Designing an antibody against a cobalamin biosynthesis protein

How does an antibody cover a greasy patch that has charges of both signs around it? That was the problem posed by this cobalamin biosynthesis protein from Bacillales. Its helices and adjoining loops presented leucines and a methionine, which prefer to be buried, among aspartates, glutamates and arginines, which are costly to take out of water without a partner.

This was the target: MTTWNLKGTKSHLFICNGSSCMRKGGEEVTQAVRDEIGLLGLDEEVHTTRTRCNGRCKDACVVIAYPEGTWYRVDSPEIGRQIVRDMHEPILETHKVYQFVNGEMSPNPAASALVGISKKK

This was the starting antibody Fv: VH: QVQLVQSGAEVKKPGASVKVSCKAFGYTFIDYLVHWVRQAPGQGLEWVGWILPNNGRTNYAQKFQGRVTMTRDTSISTAYMELSRLRSDDTAVYYCARLMNPETGLDIWGQGTMVTVSS VL: DIQMTQSPSSVSASVGDRVTIACRASESVRNFFNWYQQRPGKAPQLLIYAASKLQSGVPSRFSGSGSGTDFTLTINSLQPEDFATYYCQQQNGPPGTFGGGTKLEIK

Predicted structure:
């Protein structure tokens, strides 16, 4: 059990460890992200949190980046490492399934994300 | 073949600067960290820092903060290390090396660039 | 910084011998631990990564073992080309620190 000092954090990554994401390699993604943070010396700049399900299980494994609010489909440890590295790669762009645009979450056309189930009754 | 090729030896006076180049062949240059490691004559290996060519991010050993600058030119797959305000104890062979991820080690090394600082 | 203590600092051995080199980290580095070989006048070359995995092209007479803080490089049936200096290195976090080296001299 740990209480971290979060002063100076510039990026916060939420890593989905819900049941579906864990079945699709969520532990491997979590370890790759955390190992990369350590390698790059970013422990004081990047904070990670394991979450339960985030409601986008078809995009497993989900990683959400703050403050940007980008939701990633992370289907391999390498995509997780690229997020930590802040890579400017076309392949990473196709993994950004949702983003905030003008205060509203919008699907990214480049990522071909499933629309999902409507929340309306 | 995968390799890193460095610029030739340099002789400098104290107070000068040196810029060493490291050109990558046979792999996607922007994908992987380039580390710089130096070795004084008869001594061990000392880490200087790294650059990520994709976005230009760097991390320098505290000993070199304020004196080292690492840059790259992605159009010619080349990384650079510039060390300023040279002292005689900066005399060393300077190596560049590739790191793919935390689990693989520095798997490809340049041939080294001897930098001699003498009056 | 994580301190890496290598021993012995030098060793003399004959062709055919088994040689063991030790490296100790001041705190756990898990298996983010590498061995390098540096022949005289040459750049270092990666020999073993992740504590025990042989880099491509490295002869099977080389092996690595250990985890956490205590690591060992073993050379079985020493060959003339194994005359070199060997360095350990941790990569659990920056700065990636190197051991002081072990010079292997062939009698």
């Amino acid at each position: 059990m740990t209480t971290w000092n979060l002063k100076g954090t510039k990026s916060h990554l939420f890593i989905c460890n819900g049941s579906s994401c864990m079945r699709k390699g969520g532990e491997e993604v979590t370890q790759a992200v955390r190992d990369e943070i350590g390698l790059l010396g970013l422990d004081e700049e990047v904070h990670t949190t394991r979450t339960r399900c985030n409601g986008r299980c078809k995009d497993a494994c989900v990683v959400i980046a703050y403050p940007e609010g980008t939701w990633y489909r992370v289907d391999s440890p390498e995509i997780g490492r690229q997020i930590v590295r802040d890579m400017h790669e076309p392949i990473l762009e196709t993994h950004k399934v949702y983003q905030f645009v003008n205060g509203e979450m919008s699907p990214n056309p480049a990522a071909s994300a499933l629309v999902g189930i409507s929340k309306k009754k | 073949q995968v390799q890193l090729v460095q610029s030739g030896a340099e002789v400098k006076k104290p107070g000068a600067s040196v810029k060493v180049s490291c050109k990558a062949f046979g792999y996607t240059f922007i994908d992987y960290l380039v580390h710089w490691v130096r070795q004084a004559p008869g001594q061990g290996l000392e880490w200087v820092g790294w650059i990520l060519p994709n976005n230009g991010r760097t991390n320098y050993a505290q000993k070199f903060q304020g004196r080292v600058t690492m840059t790259r030119d992605t159009s010619i797959s080349t990384a650079y290390m510039e060390l300023s305000r040279l002292r005689s104890d900066d005399t060393a062979v300077y190596y560049c090396a590739r790191l793919m991820n935390p689990e693989t080690g520095l798997d490809i090394w340049g041939q080294g660039t001897m930098v001699t600082v003498s009056s | 910084d994580i301190q890496m203590t290598q021993s012995p600092s030098s060793v003399s051995a004959s062709v055919g011998d088994r040689v063991t080199i030790a490296c100790r980290a001041s705190e756990s580095v898990r298996n983010f631990f590498n061995w390098y070989q540096q022949r005289p006048g040459k750049a270092p070359q990666l020999l073993i990564y992740a504590a025990s995995k042989l880099q491509s092209g490295v002869p099977s007479r080389f092996s690595g073992s250990g985890s956490g803080t205590d690591f060992t490089l073993t050379i079985n049936s020493l060959q003339p080309e194994d005359f070199a200096t060997y360095y350990c290195q941790q990569q659990n976090g920056p700065p990636g620190t190197f051991g002081g080296g072990t010079k292997l001299e062939i009698k």

Every structure and binding effect here was computed, and none was measured. The prefixes H: and L: mark the antibody's heavy and light chains, and residues without a prefix belong to the target. Numbering is sequential along each chain and follows no antibody convention. Each design was made from the best one so far, called the template, and compared with it.

1. The first design was H:p.Leu99Gly/H:p.Glu103Asp/L:p.Gly93Phe. In CDR-H3, H:Leu99 had rested against Leu39 and H:Glu103 had sat near the similarly charged Asp35, while L:Gly93 in CDR-L3 had grazed Gly38. Of the two, template and variant, the better predicted binder was the template. The variant could not be placed reliably on the target. Lost leucine packing or crowding by the phenylalanine may have been responsible, but the effects could not be separated.

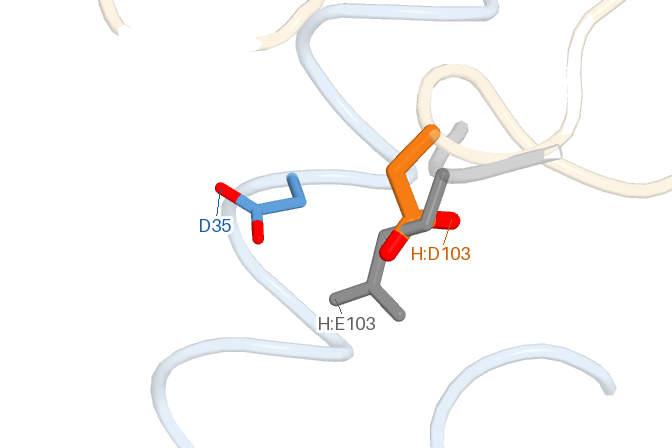
H:p.Glu103Asp is shown near Asp35 with the variant laid onto the template's pose, the old side chain in gray, the new in orange and the target in blue. The close-ups each come from a single predicted structure, whose polar contacts are dashed; the discussion ignores those that don't recur across predictions.

2. Next came H:p.Asp31Arg in CDR-H1. The aspartate had made a backbone hydrogen bond to Arg85, with its negative charge close to Glu89. For binding to the target, the edit was predicted to be beneficial, and this design became the template. Arginine kept the backbone bond, lay against Met87 and formed a salt bridge with Glu89. Nearby, H:Asn54 moved its hydrogen bonding from the backbone of His88 to that of Arg85 and Asp86. Turning a repulsion into an attraction probably explained the gain.

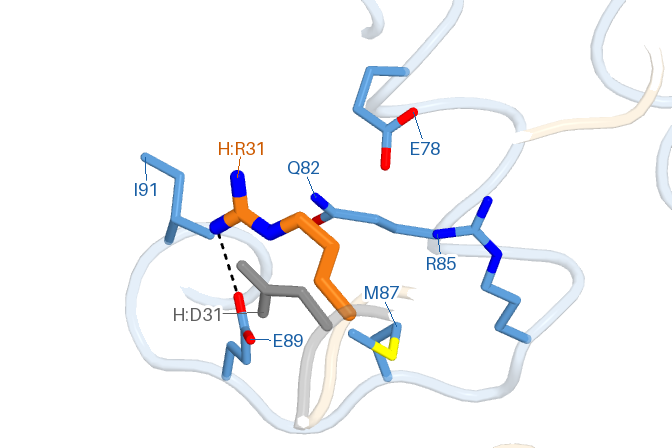
H:p.Asp31Arg is shown with target residues including Arg85, Met87 and Glu89.

3. This design carried H:p.Arg31Glu/H:p.Leu33Phe/L:p.Gly93Leu. H:Arg31 had engaged Arg85, Met87 and Glu89, H:Leu33 had covered Leu39 and Leu40, and L:Gly93 had brushed Gly38 and Leu39. Predicted binding after these edits was much weaker, and no dependable pose emerged. Glutamate presumably brought back the repulsion with Glu89, and the two larger side chains may have overfilled the space around the target's leucines.

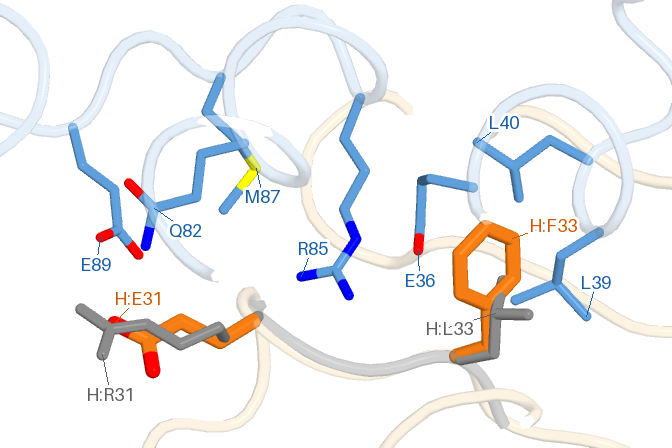
H:p.Arg31Glu/H:p.Leu33Phe is laid onto the template's pose near Leu39, Leu40, Arg85, Met87 and Glu89.

4. The edit L:p.Asn92Tyr replaced a CDR-L3 asparagine that had only skimmed Gly38 and Leu39. What it did to computed binding was weaken it. Tyrosine made the same marginal contacts, so the larger ring gained no packing. Across the interface, H:Asn54 switched back to the His88 backbone and H:Leu52 met Met87. These shifts did not clearly explain the loss.

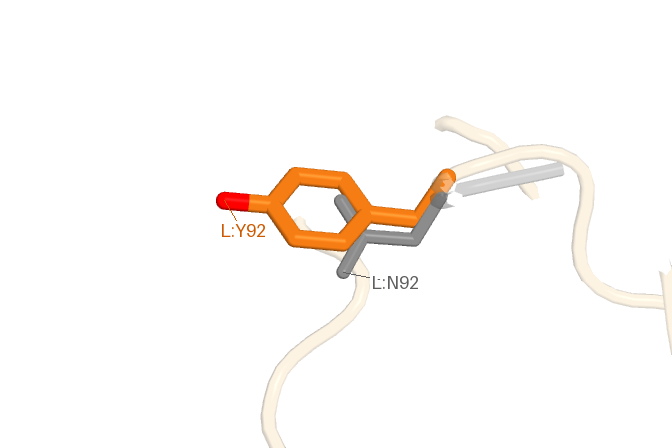
L:p.Asn92Tyr is shown with no target residue close enough to draw.

5. In CDR-H1, H:p.Thr28Ile changed a threonine that had just reached Glu89. Our model suggested that the edit had little effect on recognition of the target, and the template stayed. Isoleucine made no consistent contact. This position probably lay too near the rim for the loss of a hydroxyl to matter much.

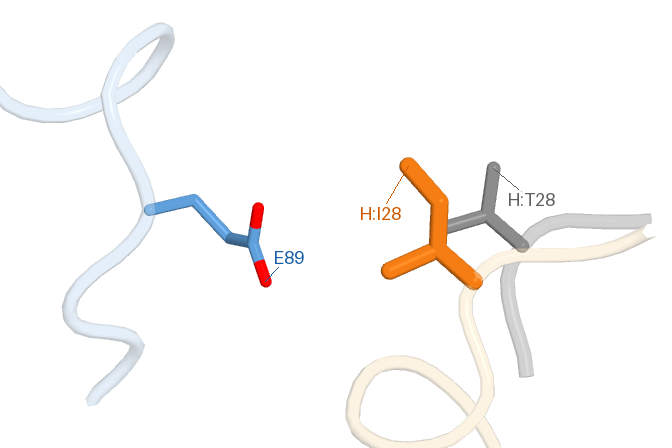
H:p.Thr28Ile is shown with Glu89.

6. In CDR-H3, H:p.Asn101Tyr replaced an asparagine that had leaned on Arg81. Benchmarked against the template, the variant ranked about equally for predicted binding and was not kept. Tyrosine retained the Arg81 contact and added packing and a hydrogen bond with Glu78. Meanwhile H:Glu103 was no longer close to Asp35, and L:Pro94 lost its packing on Gly41. The new contacts may only have repaid the cost of stripping water from a charged surface.

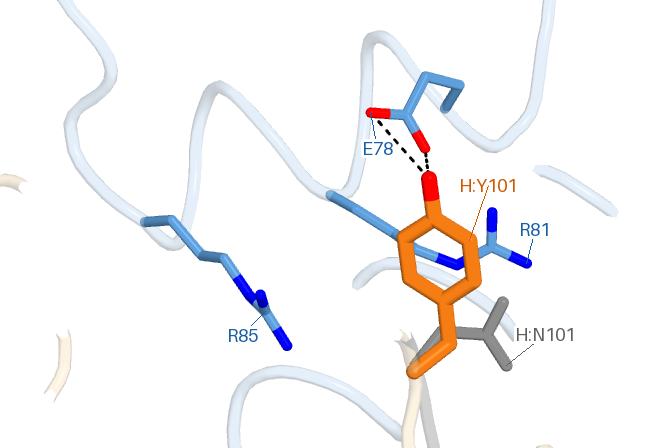
H:p.Asn101Tyr is shown with Glu78, Arg81 and Arg85.

7. The next design combined H:p.Thr28Ile/H:p.Met100Arg/L:p.Gly96Ala. H:Thr28 had grazed Glu89, H:Met100 had bonded through its backbone to Arg85, and L:Gly96 had lacked a regular target partner. Of the two, template and variant, the better modelled binder was the variant, so all three edits were carried forward. Yet H:Ile28 only brushed Glu89, H:Arg100 only brushed Arg85, and L:Ala96 made no lasting contact, which left the gain unexplained. Since the isoleucine alone had made little difference, the benefit probably involved one of the other edits or the combination.

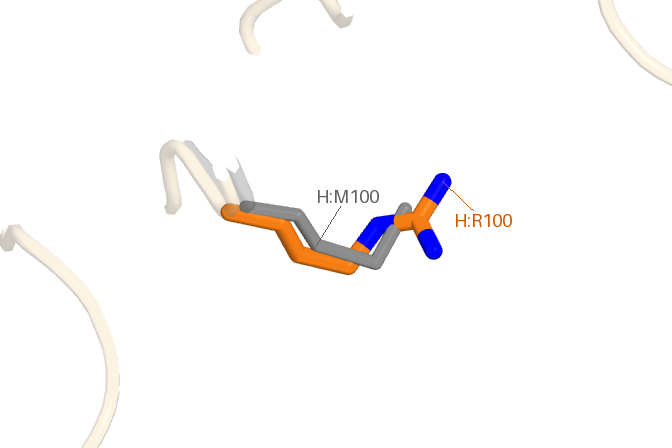
H:p.Met100Arg is shown with no target residue within drawing range.

8. Then came H:p.Arg31Gly/H:p.Arg100Pro/L:p.Phe32Thr. In the new template, H:Arg31 had packed against Met87, H:Arg100 had lightly touched Arg85, and L:Phe32 in CDR-L1 had lain against Asp35. For binding to the target, the set was predicted to be very harmful. Glycine made a backbone hydrogen bond to Arg85 and proline still grazed that residue, but threonine found no stable contact. Removing large side chains from both flanks of the site was a plausible cause, although proline could also have strained CDR-H3.

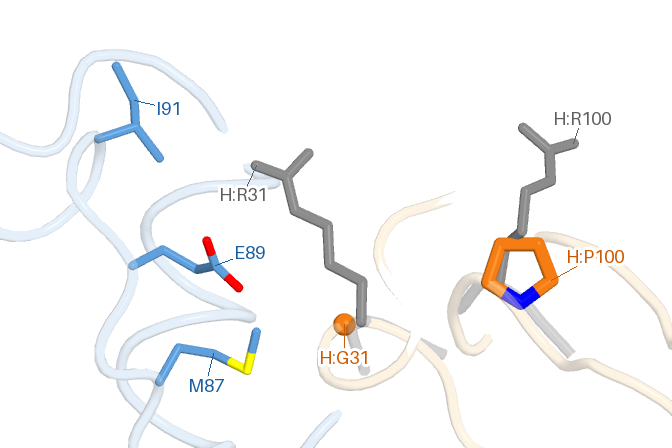
H:p.Arg31Gly/H:p.Arg100Pro is shown with Met87, Glu89 and Ile91.

9. Another design carried H:p.Arg31Glu/L:p.Asn92Pro/L:p.Ala96Gly. H:Arg31 had rested on Met87, L:Asn92 had skimmed Gly38, and L:Ala96 had made no regular contact. Binding after these edits was computed to be far weaker, with no trustworthy pose to inspect. As in design 3, an acid near Glu89 was a reasonable suspect, but the two light-chain edits could equally have reshaped CDR-L3.

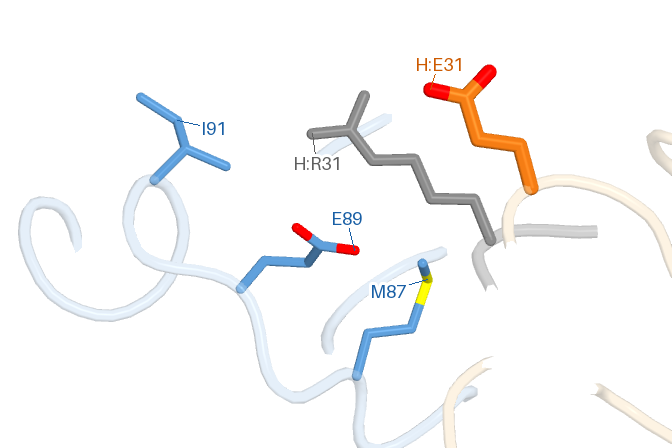
H:p.Arg31Glu is shown with Met87, Glu89 and Ile91.

10. The edits H:p.Ile28Met/H:p.Arg57Tyr/H:p.Leu99Ile spanned all three heavy-chain CDRs. H:Ile28 had brushed Glu89, H:Arg57 had lain along Leu42 and paired with Glu45, and H:Leu99 had packed against Leu39. What the set did to predicted binding was weaken it sharply, leaving the pose uncertain. Tyrosine could not have supplied the salt bridge, and isoleucine, which branches closer to the backbone than leucine, may have fitted poorly. No single edit could be blamed.

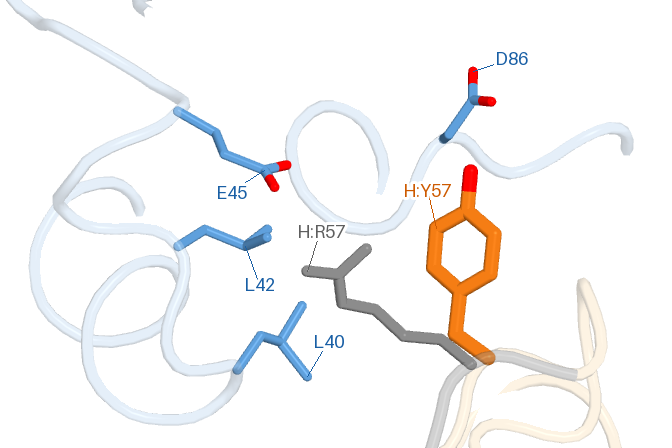
H:p.Arg57Tyr is shown with Leu40, Leu42, Glu45 and Asp86.

11. Next was H:p.Leu99His/H:p.Pro102Glu/L:p.Arg30Lys. H:Leu99 had contacted Leu39, H:Pro102 had nestled against Asp35, Glu36 and Leu39, and L:Arg30 had formed a salt bridge with Asp35. Our model suggested that these edits greatly hindered recognition of the target, and it settled on no convincing pose. Lysine preserved the positive charge, so the likelier causes were a glutamate placed beside two target acids and a polar histidine facing Leu39, though neither was tested alone.

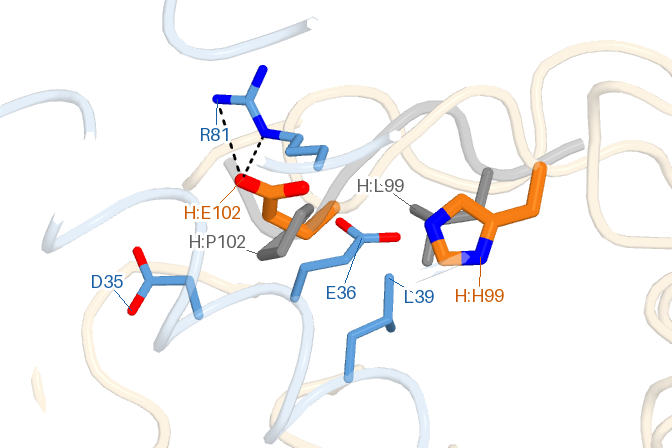
H:p.Leu99His/H:p.Pro102Glu is shown with Asp35, Glu36, Leu39 and Arg81.

12. The edit L:p.Pro95Thr replaced a CDR-L3 proline that had made no consistent target contact. Benchmarked against the template, the variant ranked higher for predicted binding and became the new template. Threonine found no regular partner either, but the interface shifted. H:Leu52 gained packing on Leu40, and H:Arg57 gained hydrogen bonds to the backbone of Leu40 and Gly41. In exchange, H:Pro102 left Glu36, L:Pro94 left Leu40, and H:Glu103 lost a salt bridge with Arg81. Releasing the proline's constraint may have let the antibody seat differently.

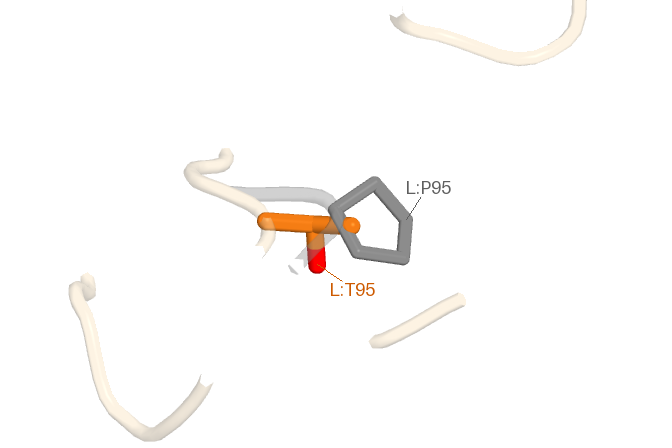
L:p.Pro95Thr is shown with no target residue near enough to appear.

13. In CDR-L1, L:p.Arg30Asp reversed the charge of the arginine that had paired with Asp35. Of the two, template and variant, the better predicted binder was the template, by a wide margin. The aspartate held no steady contact with the target. Because this edit came alone, it pointed strongly to a need for positive charge opposite Asp35, although lost attraction and added repulsion could not be told apart.

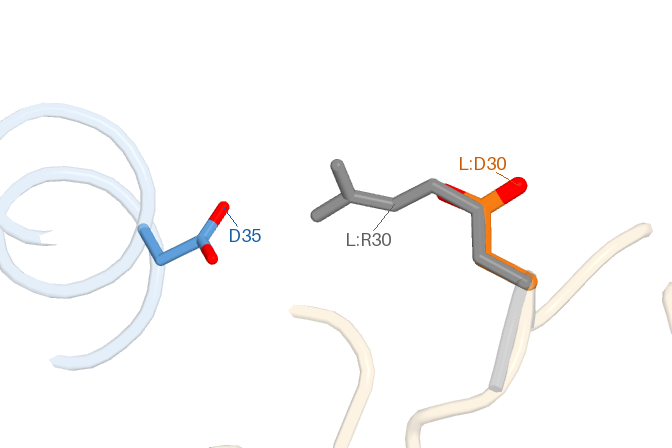
L:p.Arg30Asp is shown with Asp35.

14. In CDR-H1, H:p.Tyr32Thr replaced a ring that had lightly touched Glu78 and Arg85. For binding to the target, the edit was predicted to be largely inconsequential, and the template stayed. Threonine still grazed Arg85, while H:Ile30 gained packing against Met87 and Glu89. Perhaps the ring had contributed little, or the new packing made up for it.

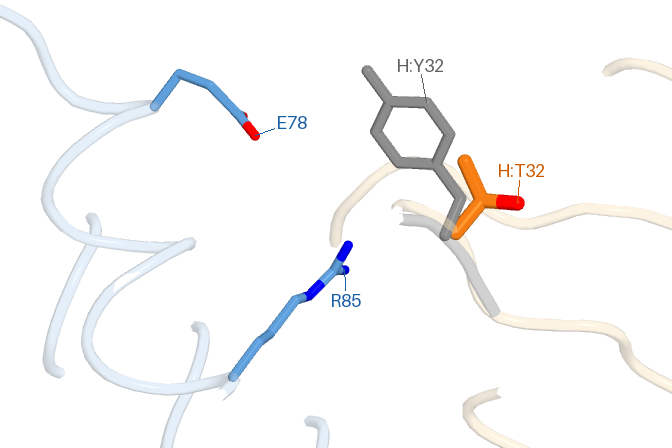
H:p.Tyr32Thr is shown with Glu78 and Arg85.

15. In CDR-H2, H:p.Arg57Leu replaced an arginine that had bonded to the backbone of Leu40 and Gly41, rested on Leu42 and paired with Glu45. Modelled binding after the edit was weaker. Leucine made only a glancing contact with Leu40. The position seemed to need arginine's reach and its charged, hydrogen-bonding tip, which a shorter hydrocarbon could not offer.

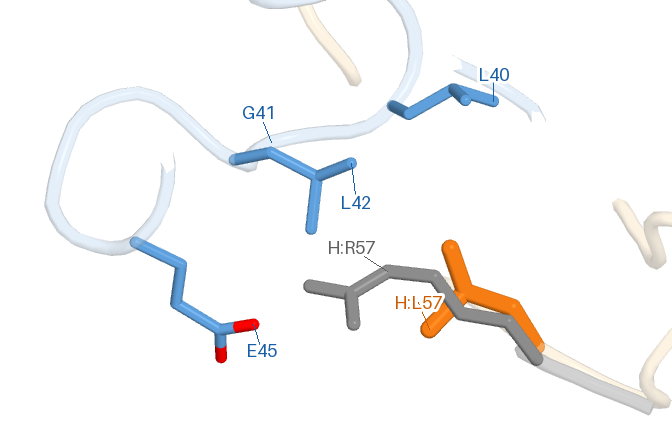
H:p.Arg57Leu is shown with Leu40, Gly41, Leu42 and Glu45.

16. Also in CDR-H2, H:p.Trp50Ser replaced a tryptophan that had lain against Leu40. What the edit did to predicted binding was weaken it. Serine made no persistent contact, although H:Asn59 gained a hydrogen bond to the Leu40 backbone. That bond apparently could not make up for the broad nonpolar face of the indole ring.

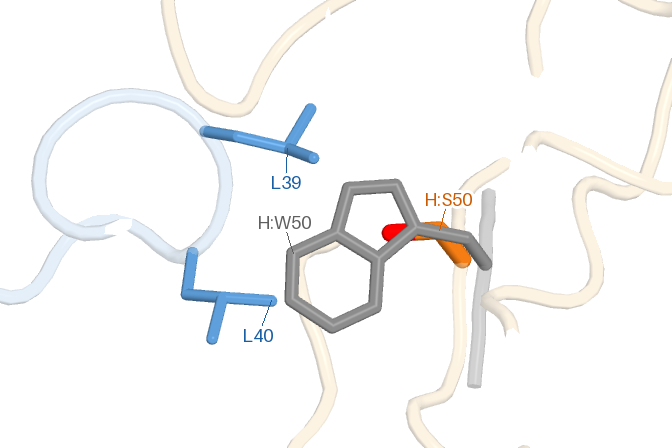
H:p.Trp50Ser is shown with Leu39 and Leu40.

The best overall was design 12, which carried H:p.Thr28Ile/H:p.Asp31Arg/H:p.Met100Arg/L:p.Pro95Thr/L:p.Gly96Ala. Its predicted binding was far better than that of the starting antibody, and its interface was modelled with moderate confidence.

This was its sequence: VH: QVQLVQSGAEVKKPGASVKVSCKAFGYIFIRYLVHWVRQAPGQGLEWVGWILPNNGRTNYAQKFQGRVTMTRDTSISTAYMELSRLRSDDTAVYYCARLRNPETGLDIWGQGTMVTVSS VL: DIQMTQSPSSVSASVGDRVTIACRASESVRNFFNWYQQRPGKAPQLLIYAASKLQSGVPSRFSGSGSGTDFTLTINSLQPEDFATYYCQQQNGPTATFGGGTKLEIK

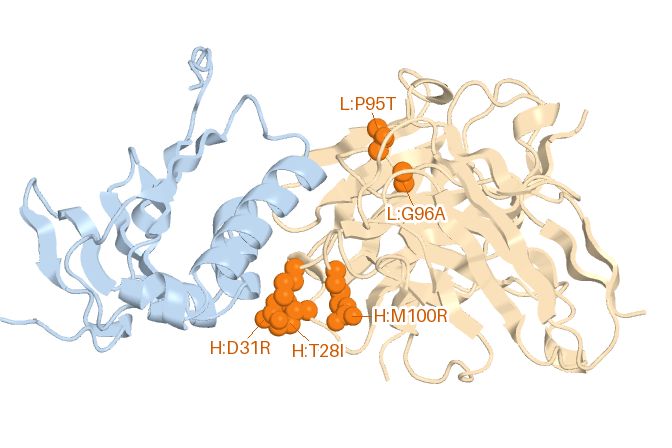
The whole final complex is shown with the target in pale blue, the antibody in pale orange and the side chains that differ from the start as orange spheres.

So what did this target want from a binder? At the centre, the predictions favored nonpolar cover for Leu39 and Leu40, supplied chiefly by H:Leu33, H:Trp50, H:Leu52, H:Leu99 and H:Pro102. Only the tryptophan was tested alone, and there a large aromatic side chain did better than a small polar one.

Around that patch, they favored long, positive side chains facing the target's acids: H:Arg31 for Glu89, H:Arg57 for Glu45 and L:Arg30 for Asp35. A single edit supported each of these choices. Hydrogen bonds from H:Asn54 and H:Arg57 to the target's backbone completed the rim. Away from direct contact, threonine was preferred to proline at L:95, while H:28, H:32 and H:101 tolerated the replacements tried singly.

The predictions argued against acids at H:31 or L:30, against shortening H:Trp50 or H:Arg57, and against tyrosine at L:92. With less certainty, because those edits came in groups, they also discouraged replacing H:Leu99, enlarging H:Leu33 or L:Gly93, shrinking L:Phe32 and putting an acid at H:102. The favored binder covered the leucines snugly and met the surrounding acids with arginines.